The target is gamma-glutamylcyclotransferase from a Hadesarchaea archaeon. Its binding site combines a hydrophobic patch with charged and polar neighbours.

Target sequence: MTNVFVYGTLMREFRDPRSGEVVTHPRSNVLACYQPAVGRIRGFKLVWPSELNFPFIREDPSGSVRGELYQDVRDETVRRLDEIEGAPSGLFVKKVVEVELEDGRRVDAIVYVGGEELKKMSGWTGESLLP

Starting minibinder, 73 residues: GNYRRMNREALEDARRLALILMKVYFPLLPGENVEEIKRLFSEFDRYFAAGDDRRAQEAWRKLMKIASDAVAS

Co-folded model of the target and the binder:
Amino acid sequence: MTNVFVYGTLMREFRDPRSGEVVTHPRSNVLACYQPAVGRIRGFKLVWPSELNFPFIREDPSGSVRGELYQDVRDETVRRLDEIEGAPSGLFVKKVVEVELEDGRRVDAIVYVGGEELKKMSGWTGESLLP
Amino acid sequence: GNYRRMNREALEDARRLALILMKVYFPLLPGENVEEIKRLFSEFDRYFAAGDDRRAQEAWRKLMKIASDAVAS
């Protein structure tokens, strides 16, 4: 059992701030049986290159990222998420982070951070993509 | 859009990213895209080897669009 934090297309609903369109990962239903809680992580920023229909995060000491916490996710589901995020290929990299919930609780969770090749791409931050 | 010219090192990085994306999302791609993907990698490699970095970059942008559309759908 592992807590999981998601911040992009795997969220229950994620809107592209540039177009207003809902963007949903084709495999997002893997989390459908869980109830998310809104949270944020510090030390990261959202990056969205214009070439991609999905964002990623990378380390930024002054940054924060809003997303969804899924608690007590089964190990089978985490293995599916690893495949979905391309962790074995290095597309995203799994890291342990502290999630701050709206009610002030802090819990550890895994998050998928942009891998080495994704981090080489330039793009707008989440703040620069907002109207 | 991304209108900056990529140098040759950046194009090598771009190829690696495109390959990783295809490996991750290949099972989700419609079968008709497989031949287009093969053609675009071949185009990239031919233009890159010939020093035509502009056309190599264009082939890469087409690969990225295919991969990104697979994620968005």

The binder's first helix lies against target Phe54, Leu91, Leu118 and Met121, beside the charged Glu117 and Lys120. Its third helix meets the target loop around Glu51 and Asn53. All structures and effects on binding described here are computed, not measured. Each variant is compared with the parent sequence, the best design so far.

The first variant has glutamine in place of Asn2, which has no steady target contact, and histidine in place of Arg16, which forms a salt bridge with target Glu117. Predicted affinity falls. His16 still touches Glu117 without the bridge, and binder Arg61 loses its bridge to target Glu51, so weaker charge pairing may be responsible.

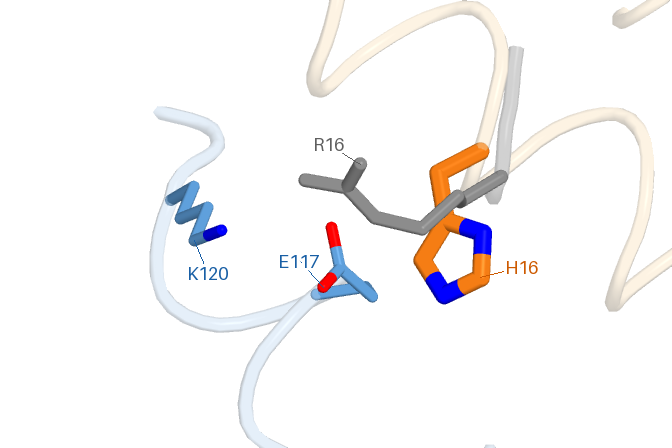
Histidine in place of binder Arg16 near target Glu117 and Lys120, with the old side chain gray, the new one orange and target residues blue. Here and below, any dashes link polar atoms that lie close in one sampled model; the text counts only contacts that most of the models share.

Next, valine replaces Leu17, which rests on target Glu117, Leu118 and Met121, and glutamine replaces Ile20, which rests on target Leu91 and Glu117. Modelled binding is worse than the parent's. No reliable pose emerges, though both changes plausibly reduce hydrophobic contact.

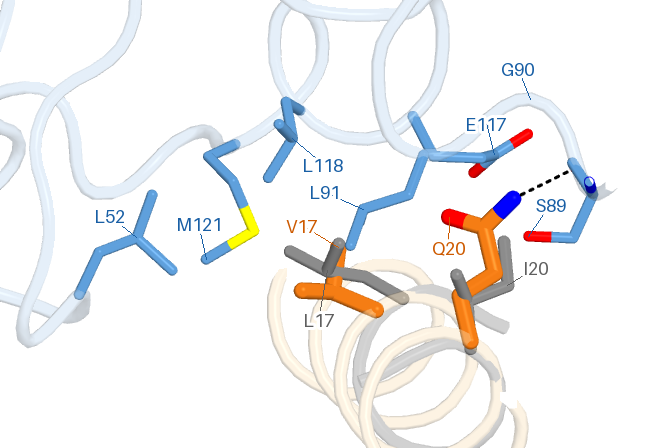
Valine and glutamine in place of binder Leu17 and Ile20, near target Leu91, Glu117, Leu118 and Met121.

Histidine in place of Arg4, which grazes target Ser122, accompanies phenylalanine in place of Val24, which lies against target Gly86 and Leu91. Expected binding drops sharply. The binder's placement is uncertain, but the ring may be too large for the space valine occupies.

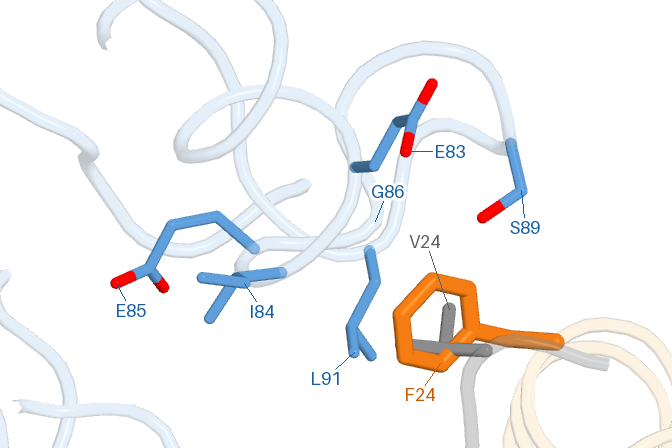
Phenylalanine in place of binder Val24, near target Gly86 and Leu91.

Glutamate then replaces Asp13, the salt-bridge partner of target Lys120, and phenylalanine replaces Trp60, which covers target Glu51 and Met121. The variant is predicted to be impaired, and has no dependable pose. Both changes preserve chemical class, which suggests that size or shape matters at one position at least.

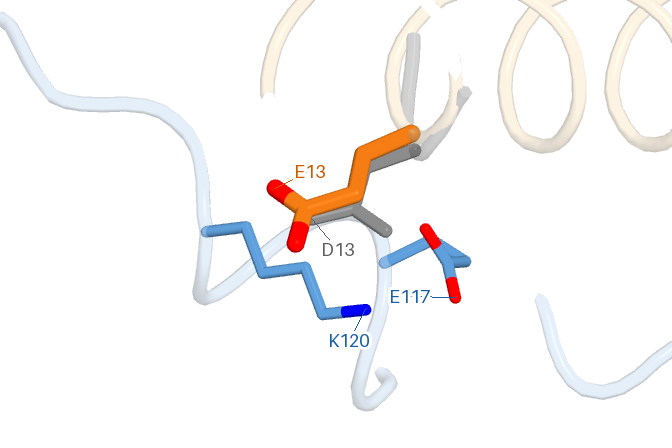
Glutamate in place of binder Asp13, near target Glu117 and Lys120.

Lysine in place of Arg4 alters only the loop residue that brushes target Ser122. This variant is expected to bind about as tightly as the parent, which is retained. Lys4 finds no steady partner, consistent with a peripheral role, and the bridge from binder Arg61 to target Glu51 disappears without evident cost.

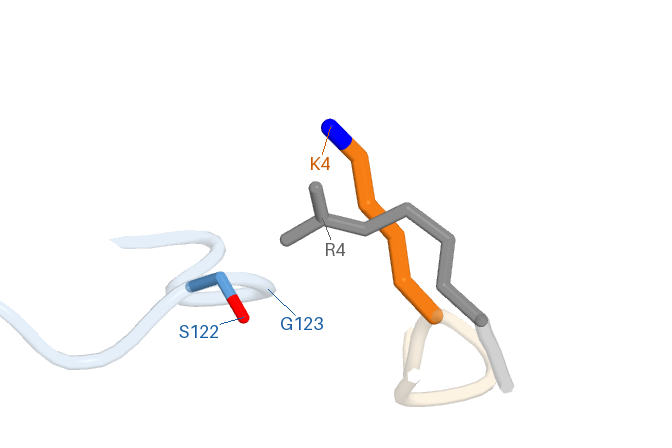
Lysine in place of binder Arg4, near target Ser122 and Gly123.

Glutamate in place of Asp69 lengthens a side chain that hydrogen-bonds to target Asn53. Predicted affinity is about level, and the change is not kept. Glu69 only skims Asn53, and binder Met64 leaves target Leu52, so neither contact appears essential here.

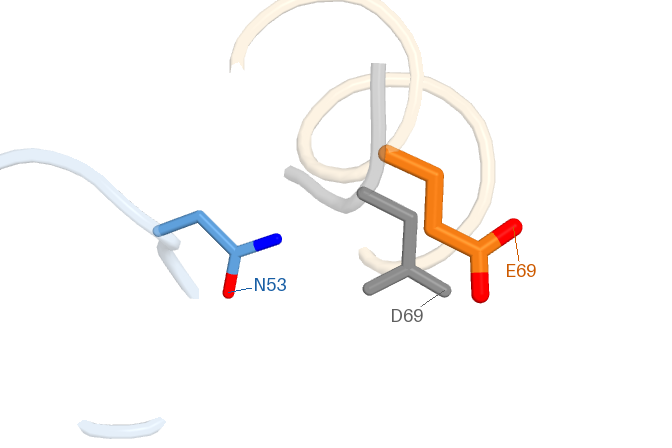
Glutamate in place of binder Asp69, near target Asn53.

Glutamine now replaces both Asp13, paired with target Lys120, and Val24, against target Gly86 and Leu91. Computed binding is weaker than the parent's. The new contacts are unresolved, but removing a charge or adding polarity beside Leu91 could each contribute.

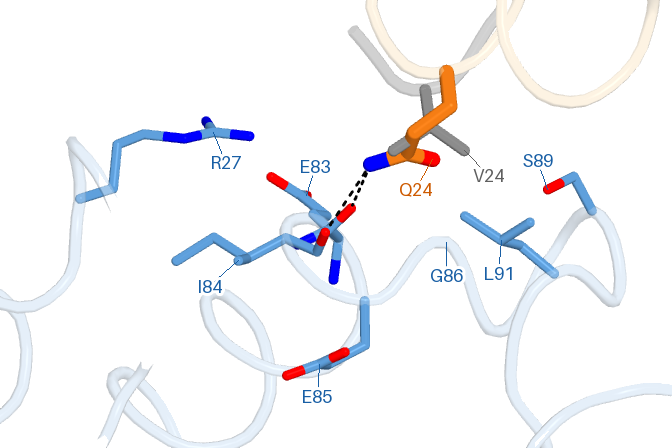
Glutamine in place of binder Val24, near target Gly86 and Leu91.

Glycine in place of Leu21 changes a residue that contacts target Phe54 and Leu91. Predicted binding goes down steeply, and no trustworthy pose remains. This single change isolates the position: glycine probably both removes hydrophobic packing and destabilizes the helix.

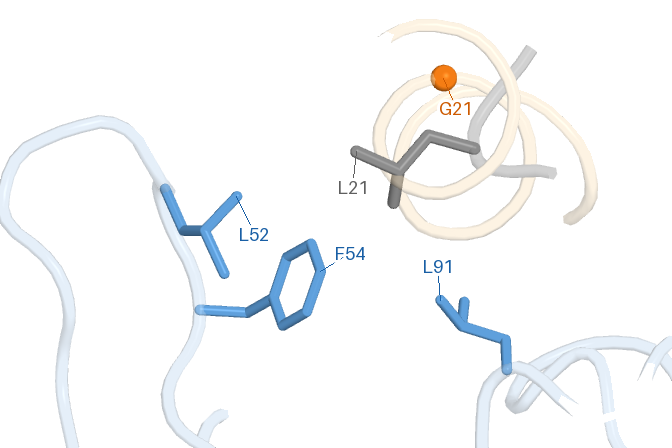
Glycine in place of binder Leu21, near target Leu52, Phe54 and Leu91.

Another variant combines histidine in place of Arg4, at the edge of target Ser122, with arginine in place of Trp60, on target Glu51 and Met121. Modelled binding is impaired, and the complex is poorly defined. Arginine could in principle pair with Glu51, but may be a poor substitute for a broad ring against methionine.

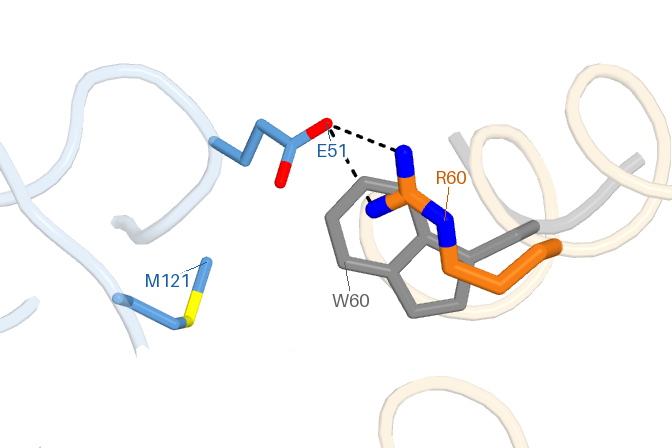
Arginine in place of binder Trp60, near target Glu51 and Met121.

Glutamate replaces Val24, beside target Gly86 and Leu91, while phenylalanine replaces Met64, which touches target Leu52 and Met121. The variant is expected to bind far more loosely. With no settled pose, a partly buried charge and a crowded ring are only possible explanations.

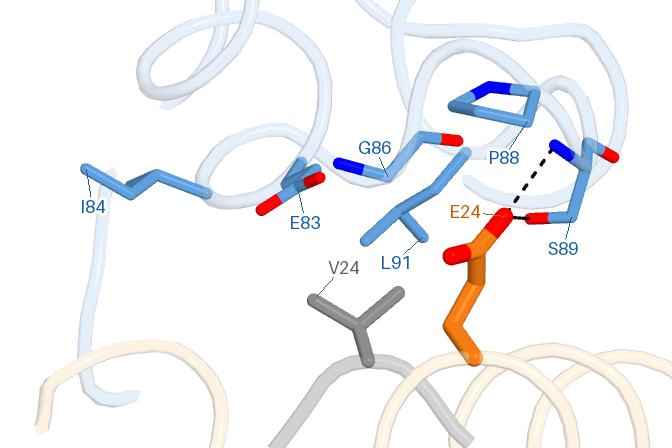
Glutamate in place of binder Val24, near target Glu83, Gly86 and Leu91.

Histidine replaces Tyr3, which has no steady target partner, and lysine replaces Ile20, on target Leu91 and Glu117. Predicted affinity rises greatly, and this variant becomes the parent sequence. Lys20 keeps both contacts, adding a salt bridge to Glu117 and a hydrogen bond to the backbone of target Ser89. Lysine probably suits this spot because its hydrocarbon stem can cover leucine while its amino group reaches polar partners.

His3 only grazes target Ser50 and Glu51, although its contribution cannot be separated. The pose also shifts: binder Lys65 gains hydrogen bonds to target Ser50 and Asn53, while binder Arg16 gives up its bridge to Glu117.

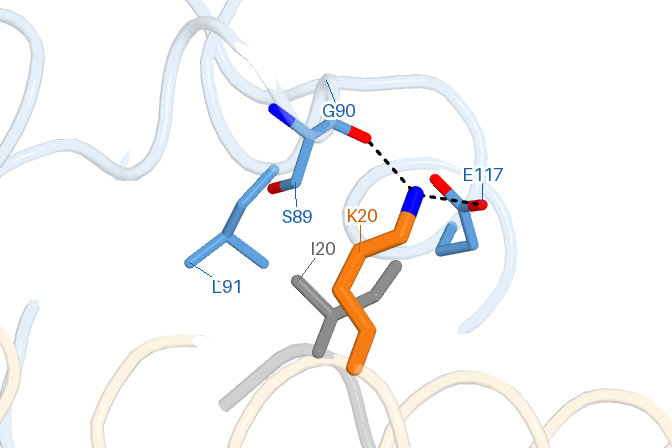
Lysine in place of binder Ile20, near target Ser89, Leu91 and Glu117.

On this parent, leucine replaces Ala10 and asparagine replaces Leu28, which lightly touch target Trp124 and Arg27, respectively. Computed binding is far worse than the parent's. The new leucine meets Trp124, but Asn28 has no steady contact and binder Lys65 loses both hydrogen bonds. The local gain in packing may be outweighed by disruption elsewhere.

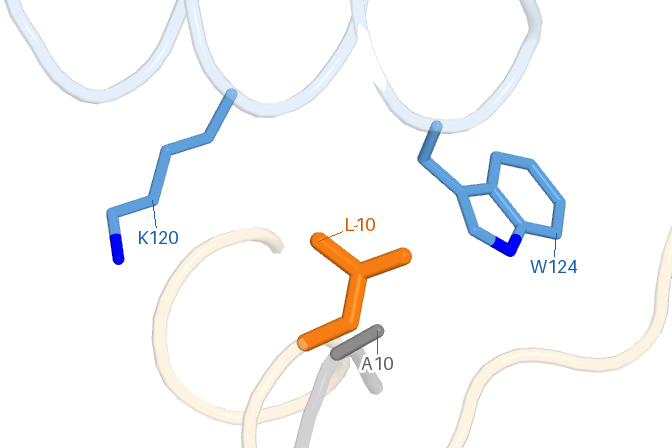
Leucine in place of binder Ala10, near target Lys120 and Trp124.

Glycine in place of Ala10, next to target Trp124, is paired with valine in place of Leu17, on target Glu117, Leu118 and Met121. Expected binding declines sharply. Gly10 makes no lasting contact, Val17 no longer reaches Met121, and the pose moves. Both new residues are smaller and less favorable in a helix, which may explain the loss.

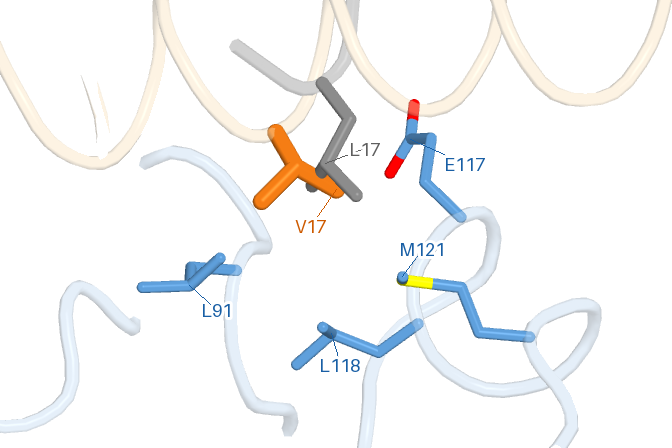
Valine in place of binder Leu17, near target Glu117, Leu118 and Met121.

Tyrosine replaces Arg4, now brushing target Gly123 and Trp124, and phenylalanine replaces Lys20, which engages target Ser89, Leu91 and Glu117. Predicted binding is severely impaired, and the binder cannot be placed reliably. A likely cause is that phenylalanine can supply neither the salt bridge nor the side-chain hydrogen bond.

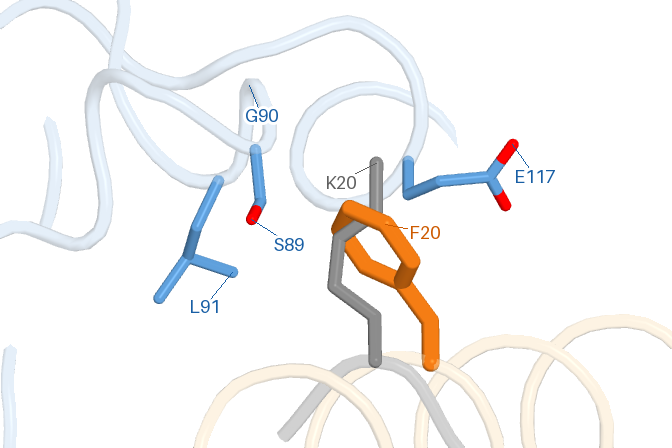
Phenylalanine in place of binder Lys20, near target Ser89, Leu91 and Glu117.

Glutamine in place of Leu29 changes a loop residue with no persistent target contact. The variant is modelled to bind more tightly and becomes the parent sequence. Gln29 only grazes target Arg27, but the backbone of binder Leu28 now hydrogen-bonds to that arginine. Binder Arg16 and Leu21 regain packing against target Glu117 and Phe54, respectively, while binder Tyr25 releases target Ile84 and Leu91. The benefit therefore seems indirect.

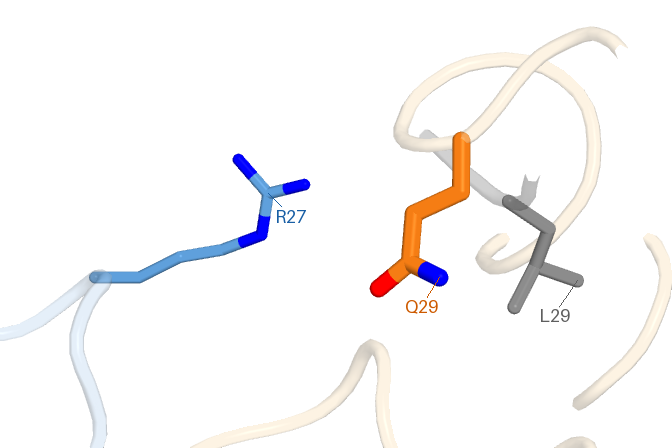
Glutamine in place of binder Leu29 near target Arg27, with the old binder laid onto the new pose.

Valine then replaces Met6, which lies on target Trp124, and phenylalanine replaces Asp69, which hydrogen-bonds to target Asn53 and, through its backbone, target His25. The result is a large loss of predicted affinity. Val6 loses Trp124, while Phe69 keeps the backbone bond but trades Asn53 for packing against target Pro26. Binder Asp13 also loses its bridge to target Lys120. Because glutamate at position 69 gives up the Asn53 bond harmlessly in the starting design, that bond alone may not explain the result.

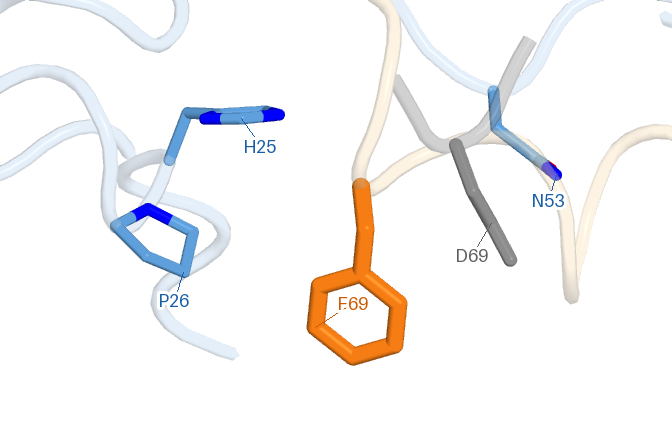
Phenylalanine in place of binder Asp69, near target His25, Pro26 and Asn53.

The best design carries histidine in place of Tyr3, lysine in place of Ile20 and glutamine in place of Leu29. Its interface is confidently modelled, and its predicted binding is far better than that of the starting design.

Final sequence: GNHRRMNREALEDARRLALKLMKVYFPLQPGENVEEIKRLFSEFDRYFAAGDDRRAQEAWRKLMKIASDAVAS

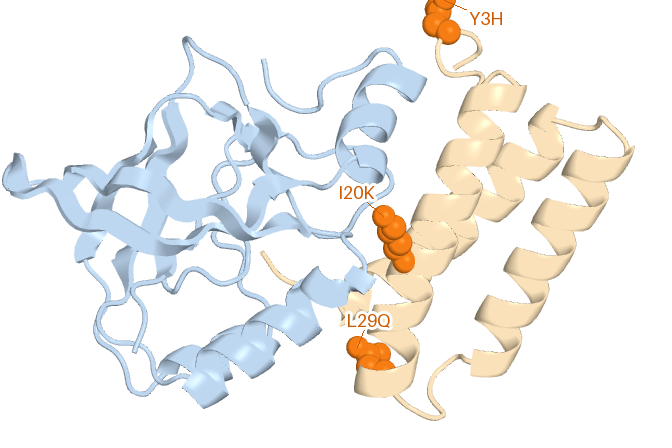
The final complex, with the target pale blue, the binder pale orange and the side chains that differ from the start as orange spheres.

For this target, the predictions favor a hydrophobic centre on the binder: Leu21 against target Phe54 and Leu91, Leu17 against target Leu118 and Met121, and Trp60 against target Met121 and Trp124. Of these, only Leu21 is tested alone. Around that centre, they favor a long, positive side chain at binder position 20 to reach target Glu117 and Ser89, aspartate at 13 opposite target Lys120, and glutamine over leucine at loop position 29. Binder Met6 on target Trp124 may also be worth keeping, while positions 4 and 69 tolerate like-charged replacements in the starting design.

The predictions disfavor glycine at binder position 21. On the less certain evidence of paired changes, they also disfavor shortening Leu17, replacing Trp60, putting glutamine or phenylalanine at 20, and exchanging Val24 for a bulky, polar or charged residue.